Client: The target is phage tail assembly chaperone G from Streptococcus: MSKLKITIKNKYGEEEVRRSKEITARDYRDFLVLRKKTESEEVDAVEVFDLELEFIVGLFEDVTVDELLDYTDYRQIYEIYLKVYEHLVGGGSDDEEGKK

The starting minibinder is: SKEEAERLVNEFKKILNEIVDELIKEGVDSVSVAAPILNDASEEFVEKHGITDDSFLFRLRKVRKEVGFRWIDIRAAQ

Modelled complex:
């Protein structure tokens, strides 16, 4: 099993590193569901953003949607989402798995 | 206009995909390096064309996401 590391900001503007729960096949399946839903013409920008944040937060025990919305800028959220994708498809730089 | 919006989307896709091609050529393998580059190009494009419509900004964000995934997919295939 593998873990993902991300960097977020706290309310003082300081960076904090958070480590995910063990990433499972269910998390990958949930990502595929998320991707299908957010690519649909039936969801608007706010709903897409909320769904993406909820997915990211669900990978961690110590990250909340409010922390990401209130303290982490939009540019950093894009970076986080790409890191999540990279990890899920097996090309990531997970510190605990070594390099590919 | 609808025609201008489609032209801008296609131009945006071209710019970002050219960046991905360069990232691959240079061997960039870090999201922490690639993401700011894609973000900077996206913000520059939005500013240059004075884009303020939320629906259109959302469309451009979807394109940026797809291009970022393309970069990761290409790296994963190597």
């Amino acid at each position: 099993m593998s873990k993902l590391k991300i960097t977020i900001k706290n309310k003082y503007g300081e960076e904090e590193v958070r480590r995910s729960k063990e990433i499972t096949a269910r998390d990958y399946r949930d990502f595929l569901v998320l991707r299908k839903k957010t690519e649909s013409e039936e969801v608007d920008a706010v709903e897409v953003f909320d769904l993406e944040l909820e997915f990211i937060v669900g990978l961690f025990e110590d990250v909340t949607v409010d922390e990401l919305l209130d303290y982490t800028d939009y540019r950093q959220i894009y970076e986080i989402y790409l890191k999540v994708y990279e990890h899920l498809v097996g090309g990531g730089s997970d510190d605990e798995e070594g390099k590919k | 206009s609808k025609e201008e919006a489609e032209r801008l989307v296609n131009e945006f896709k071209k710019i970002l995909n050219e960046i991905v091609d360069e990232l691959i050529k240079e061997g960039v393998d870090s999201v922490s390096v690639a993401a700011p580059i894609l973000n900077d190009a996206s913000e520059e494009f939005v500013e240059k064309h004075g884009i303020t419509d939320d629906s259109f900004l959302f469309r451009l964000r979807k394109v940026r996401k797809e291009v970022g995934f393309r970069w990761i997919d290409i790296r994963a295939a190597q």

Consultant: Every structure and binding outcome discussed here is a computed prediction, not a measurement.

Client: Is the variant with p.Glu43Val and p.Phe58Val worse at binding than its parent, the starting design?

Consultant: Yes, it is predicted to be worse. On binder helix 2, Val43 loses the glutamate's salt bridge to target Arg75. On helix 3, Phe58 lies against target Asp44, Ala45 and Val48, whereas the smaller valine reaches only Ala45. Either loss could matter. Mutations carry forward only when a round improves on the parent, so these are dropped.

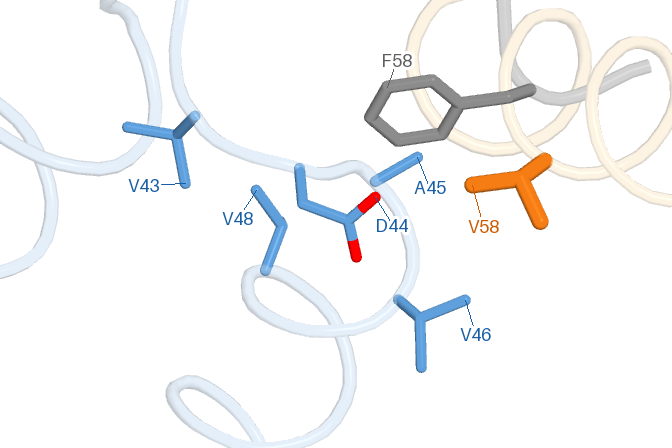
The p.Phe58Val site, with the old side chain gray, the new one orange, and target residues including Asp44, Ala45 and Val48 blue. Dashes in these pictures mark polar contacts in a single prediction; the text counts only contacts that most of the models share.

Client: Weaker or stronger: the binder with p.Asp40Gln and p.Phe58Arg?

Consultant: Neither, by prediction. Gln40 gives up a salt bridge to target Arg75. Arg58 leaves target Val48 but pairs with Glu41 and hydrogen-bonds to the Val43 backbone. The gains and losses may cancel.

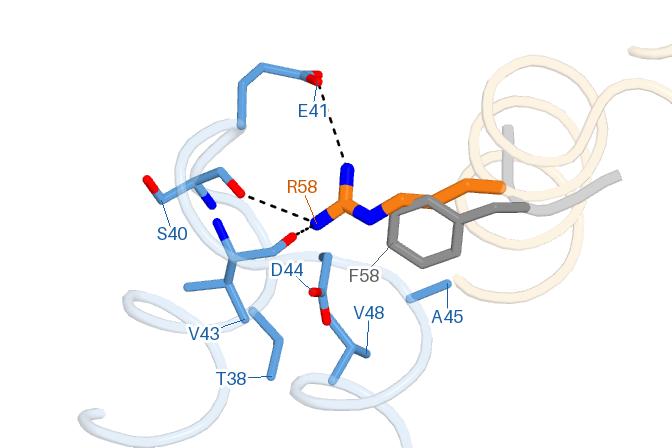
The p.Phe58Arg site beside target Glu41, Val43, Asp44 and Ala45.

Client: Could p.Ala35Met, p.Arg64Val, p.Phe69Trp and p.Asp73Phe boost affinity?

Consultant: No, predicted binding falls sharply. In the parent, Ala35 and Arg64 touch target Tyr78, while Phe69 and Asp73 touch target Tyr85. The larger replacements might crowd this face, but the variant cannot be placed reliably, so there are no new contacts to explain the drop.

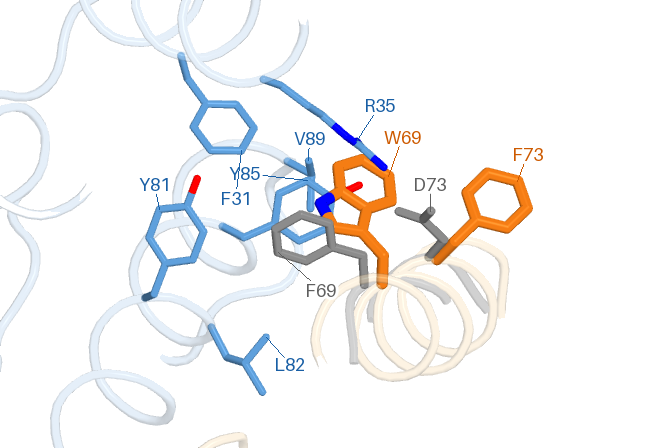
Mutations p.Phe69Trp and p.Asp73Phe, overlaid on the parent's pose, near target Phe31, Arg35 and Tyr85.

Client: Is binding worse with p.Asp40Tyr, p.Arg61His, p.Phe69Trp and p.Ile72Val?

Consultant: Yes, far worse in the prediction. Tyr40 loses the salt bridge to target Arg75, and binder residue 61 shifts from target Tyr74 to Phe49. Both Trp69 and Val72 lose target Leu82. Poorer packing around that leucine may contribute, though no mutation is isolated.

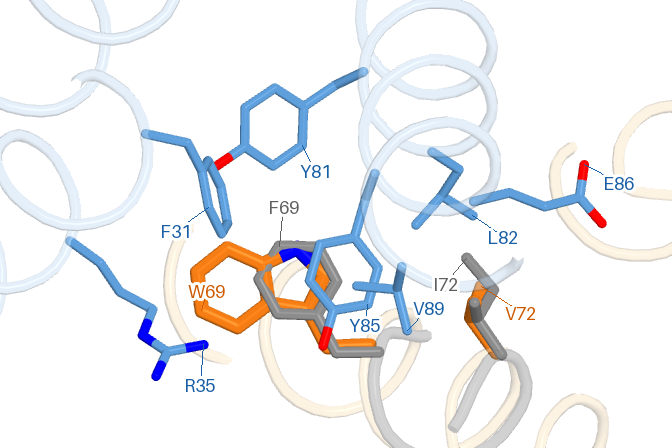
Mutations p.Phe69Trp and p.Ile72Val near target Tyr81, Leu82 and Tyr85.

Client: Weaker or stronger with p.Phe58His and p.Arg64Met?

Consultant: Stronger, as modelled, and this becomes the parent. Met64 keeps the arginine's packing and backbone hydrogen bond with target Tyr78, while His58 retains only target Ala45. The contacts don't explain the gain, though an uncharged, flexible methionine may suit the tyrosine ring better.

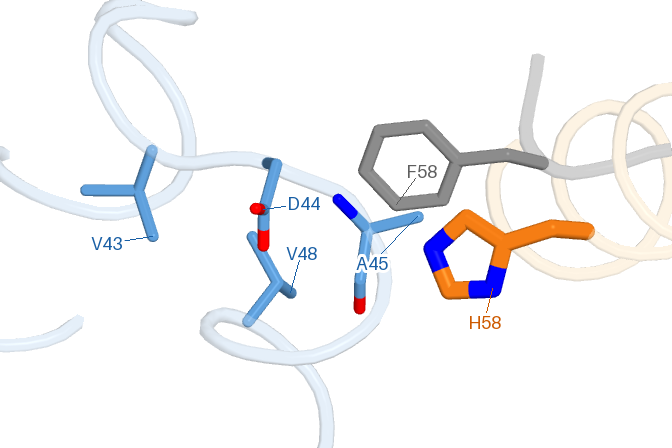
The p.Phe58His site beside target Asp44, Ala45 and Val48.

Client: Could p.Asn39Met, p.Lys65Ile, p.Phe69Leu and p.Ile72Val strengthen binding?

Consultant: Yes, they are predicted to, and all four pass into the new parent. Met39 trades a hydrogen bond to the target's Arg75 backbone for packing across Tyr74, Arg75 and Tyr78. Ile65 loses the lysine's salt bridge to target Glu52 but still lies against it, Tyr78 and Tyr81.

Leu69 keeps target Tyr81, Leu82 and Tyr85 and adds Phe31 and Arg35 relative to its parent, while Val72 lets go of target Leu82. Together, they suggest that this aromatic-rich surface suits medium-sized nonpolar side chains.

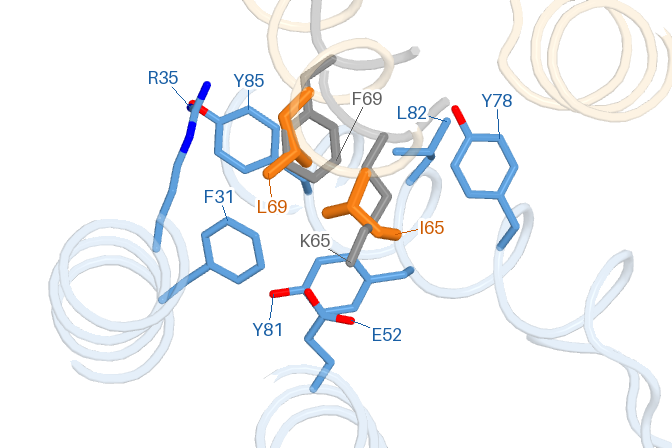
Mutations p.Phe69Leu and p.Lys65Ile among target Phe31, Glu52, Tyr78, Tyr81 and Tyr85.

Client: Does the variant with p.Lys62Gln and p.Val72Arg bind worse than this parent?

Consultant: Yes, it is expected to bind far worse. Gln62 still touches target Val48 but loses the lysine's hydrogen bonds to the target backbone at Thr38 and Ser40. Arg72 gains a salt bridge to target Glu86, yet binder Leu69 slips off target Leu82. The new charge pair apparently cannot make up for the rest.

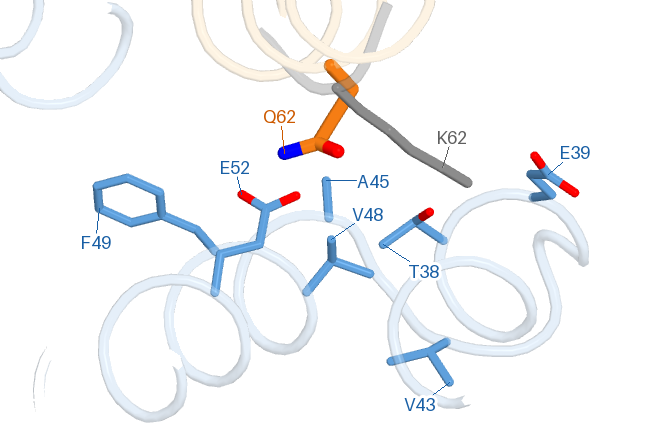
The p.Lys62Gln site near target Thr38, Glu39 and Val48.

Client: Weaker or stronger: p.Asp40Tyr, p.Ile65Leu, p.Val72Tyr and p.Asp73Tyr together?

Consultant: Much weaker, by prediction, and no dependable binding arrangement emerges. The mutations remove the charges that pair binder Asp40 with target Arg75 and binder Asp73 with target Arg35. Those losses or the bulky tyrosines could be responsible.

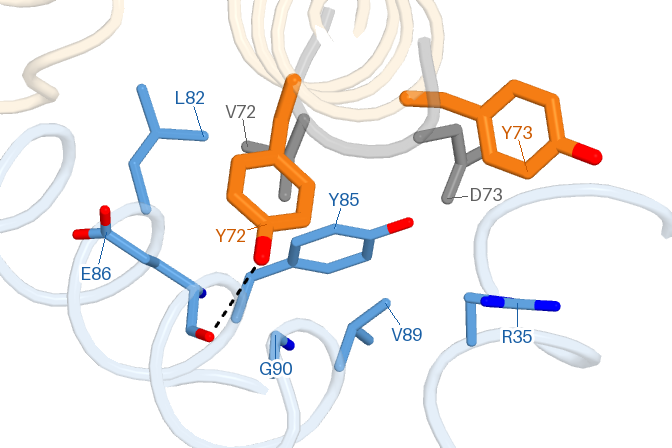
Mutations p.Val72Tyr and p.Asp73Tyr with target Arg35, Tyr85 and Glu86.

Client: Could p.Met39Gln and p.His58Tyr improve affinity?

Consultant: No, predicted affinity stays level. Gln39 keeps target Arg75 and Tyr78 but loses Tyr74. Tyr58 covers target Ala45, Val46 and Phe49, just as histidine does in the parent, so the larger ring seems to add little.

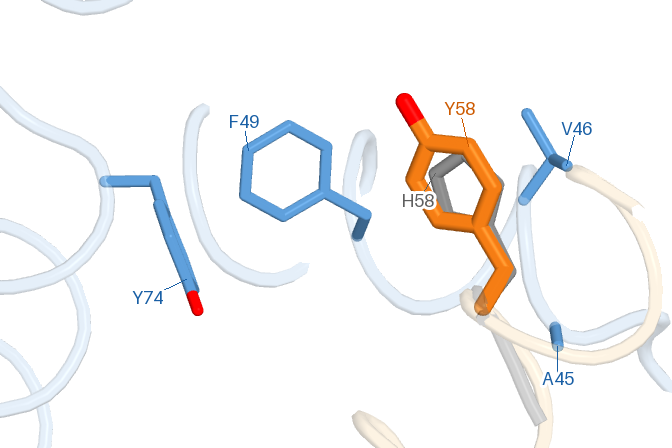
The p.His58Tyr site beside target Ala45, Val46 and Phe49.

Client: Is the variant with p.Val31Ile, p.Arg59Glu, p.Arg70Asn and p.Asp73Leu a poorer binder?

Consultant: Yes, it is computed to be poorer. Ile31 meets the same target residues as valine, and the replaced arginines only graze the target. Leu73 rests against target Tyr85 and Val89 but cannot make the aspartate's salt bridge to Arg35 or hydrogen bond to Tyr85. That is a plausible cause, although binder Ser32 also loses its hydrogen bond to target Lys83.

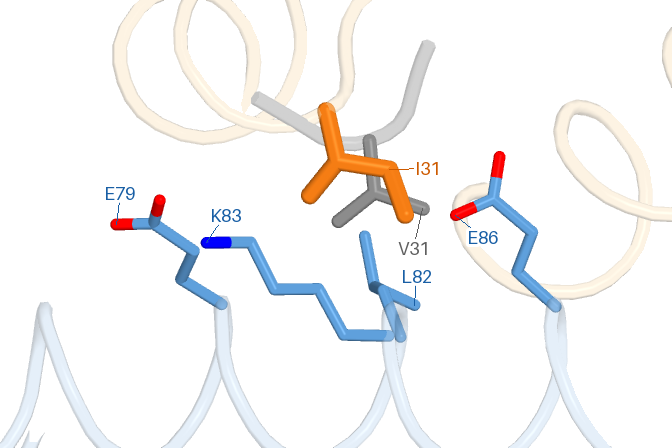
The p.Val31Ile site among target Glu79, Leu82, Lys83 and Glu86.

Client: Weaker or stronger with p.Ala35Leu and p.Met64Gln?

Consultant: Weaker, in the prediction. Leu35 keeps the alanine's partners, target Tyr78 and Glu79, and Gln64 adds a hydrogen bond to target Tyr74. However, binder Val31, Ser32 and Leu38 lose target Glu86, Lys83 and Tyr78, respectively. Extra bulk at position 35 may nudge helix 2 away.

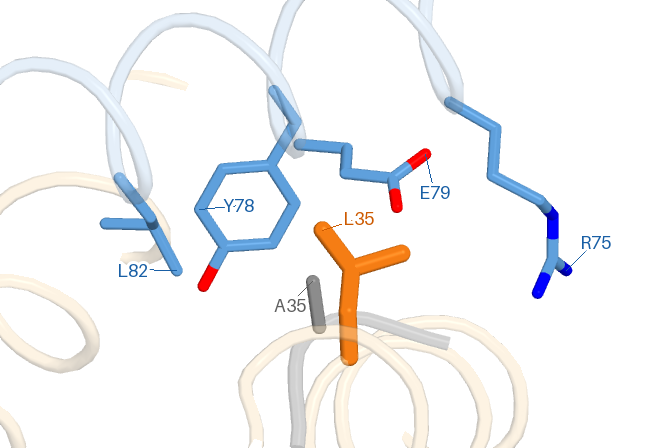
The p.Ala35Leu site facing target Tyr78 and Glu79.

Client: Could p.Ala35Ile, p.His58Ile, p.Arg75Lys and p.Ala76Ile boost binding?

Consultant: No, modelled binding drops steeply. Ile35 adds target Leu82, binder Lys75 gains a salt bridge to target Glu86, and Ile76 stays on target Val89. But Ile58 loses target Phe49, and binder Asp29 comes near the like-charged target Glu86. Binder Val31 and Leu38 again lose contacts, which fits crowding at position 35 without proving it.

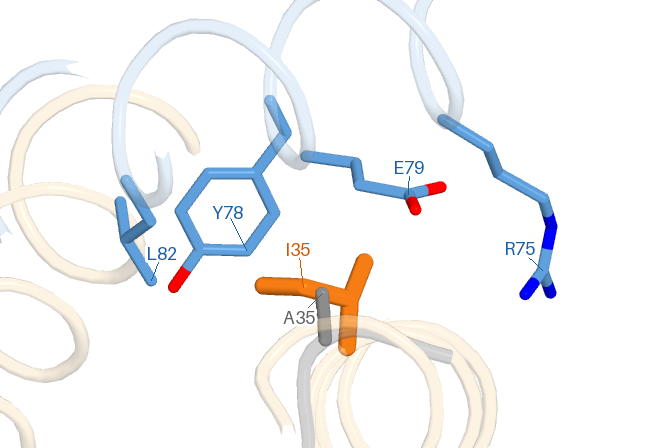
The p.Ala35Ile site facing target Tyr78, Glu79 and Leu82.

Client: Is binding worse with p.Lys62Arg and p.Arg75Met?

Consultant: No, the predictions are comparable. Arg62 preserves the hydrogen bonds to the target backbone at Thr38 and Ser40, adding Val43 while leaving Val48. Either positive side chain seems able to serve this backbone. Binder position 75 has no lasting contact before or after.

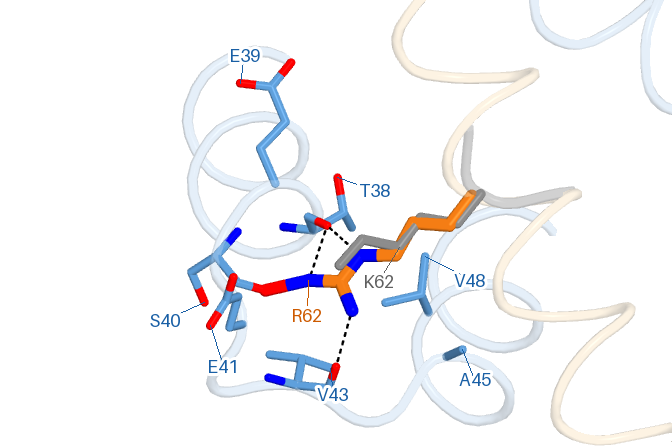
The p.Lys62Arg site near target Thr38, Ser40 and Val43.

Client: Weaker or stronger: the binder with p.Asp29Tyr and p.Ala76Tyr?

Consultant: Neither, as computed. In the binder's loop, Tyr29 gives up a salt bridge to target Lys99. Tyr76 extends the alanine's contact with target Val89 to Glu86 and Gly90. These changes may offset each other or simply matter little.

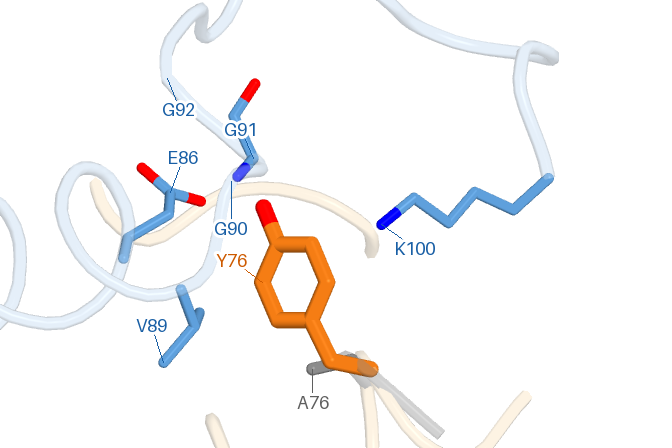
The p.Ala76Tyr site beside target Glu86, Val89 and Gly90.

Client: Could p.Asp29Ser and p.Glu66Ala raise affinity?

Consultant: No, it is expected to stay level. Ser29 also forfeits the bridge to target Lys99, and Ala66 only brushes target Glu39, where the glutamate rests against it. Neither acidic side chain looks essential, though new hydrogen bonds from binder Arg61 and Lys62 to the target backbone may compensate.

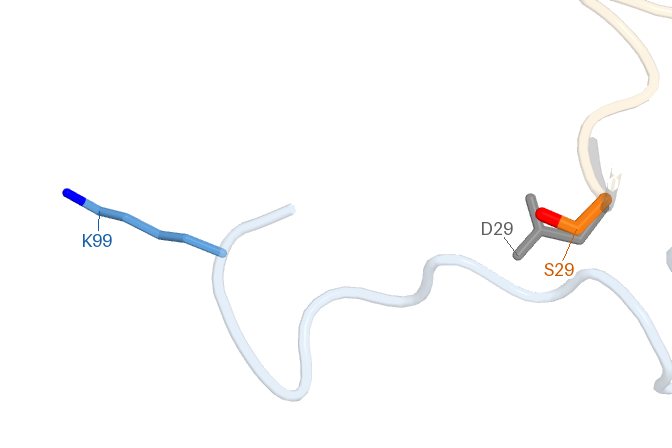
The p.Asp29Ser site with target Lys99.

Client: Is the variant with p.Pro36Asp, p.Glu44Lys, p.His58Leu and p.Val72Ile worse than the parent?

Consultant: No, predicted binding is similar. Asp36 forms a salt bridge to target Arg75, which proline hardly reaches, but sits near the negative target Glu79. Binder position 44 stays out of contact. Leu58 keeps the histidine's partners, and Ile72 regains target Leu82, while binder Ala76 loses target Val89.

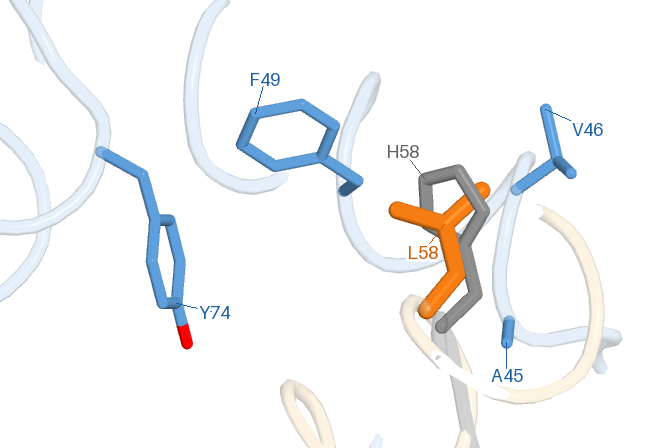
The p.His58Leu site beside target Ala45, Val46 and Phe49.

Client: Weaker or stronger with p.Met39Leu and p.Glu43Asp?

Consultant: Neither, according to the prediction. Leu39 covers target Tyr74, Arg75 and Tyr78 as methionine does, and the shorter Asp43 still pairs with target Arg75. Keeping the chemistry appears to be enough here.

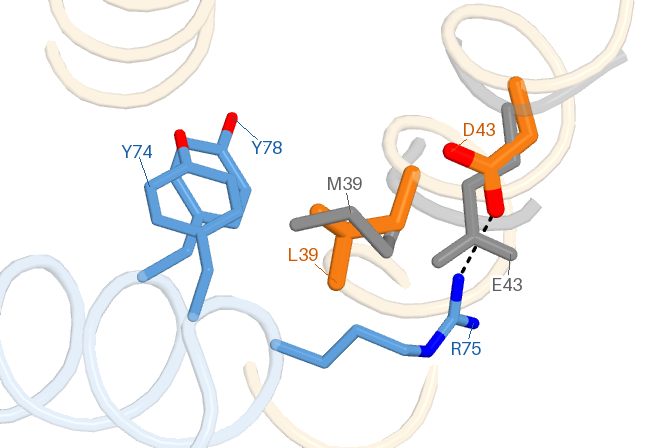
Mutations p.Met39Leu and p.Glu43Asp near target Tyr74, Arg75 and Tyr78.

Client: Could p.Lys62Arg and p.Val72Met tighten binding?

Consultant: No, modelled binding is about the same. Arg62 again adds a hydrogen bond to the target's Val43 backbone, and Met72 reaches target Leu82 as well as Tyr85 and Glu86. Losses elsewhere, including binder Leu69 leaving target Tyr81, may balance these gains.

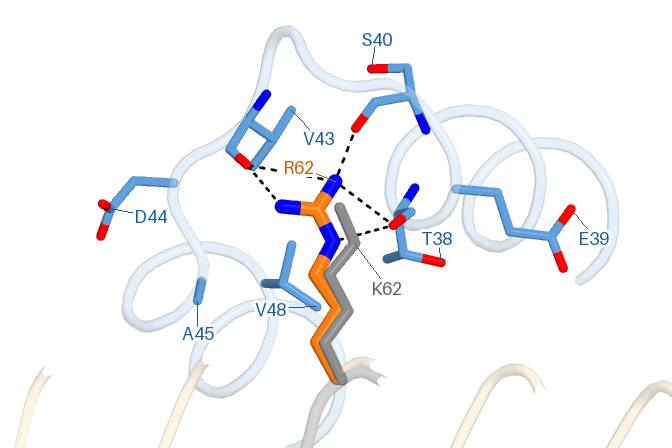
The p.Lys62Arg site with target Thr38, Ser40, Val43 and Val48.

Client: Which design is best overall?

Consultant: The parent from round six, which is predicted to bind far better than the start and has a confidently modelled interface. It carries p.Asn39Met, p.Phe58His, p.Arg64Met, p.Lys65Ile, p.Phe69Leu and p.Ile72Val.

Its sequence is: SKEEAERLVNEFKKILNEIVDELIKEGVDSVSVAAPILMDASEEFVEKHGITDDSFLHRLRKVMIEVGLRWVDIRAAQ

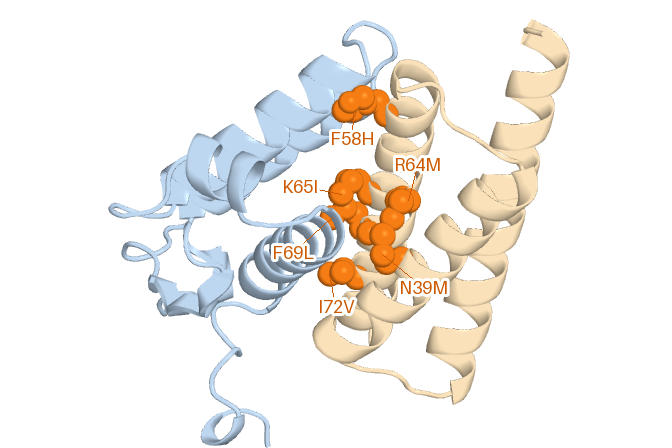
The final complex, with the target pale blue, the binder pale orange, and side chains that differ from the start as orange spheres.

Client: What does this target want from a binder?

Consultant: The predictions favor medium-sized nonpolar side chains from helices 2 and 3 against target Tyr74, Tyr78, Tyr81, Leu82 and Tyr85. On the binder, that means Met64, Ile65 and Leu69, with valine, isoleucine or methionine at 72, and methionine or leucine at 39, where glutamine is also tolerated. Binder Val31, Leu38 and a small Ala35 complete this face.

Around it, they favor matched polar groups: binder Asp73 for target Arg35 and Tyr85, Ser32 for target Glu79 and Lys83, an acid at 43 for target Arg75, and lysine or arginine at 62 for the target backbone at Thr38 and Ser40. Binder positions 29 and 66 look permissive, and 58 accepts histidine, tyrosine or leucine.

The predictions disfavor binders with a larger residue at 35, tyrosine at 40, valine or isoleucine at 58, tryptophan at 69, arginine or tyrosine at 72, or a hydrophobic replacement for Asp73. Each of these comes with other mutations, so they are warning signs rather than isolated causes.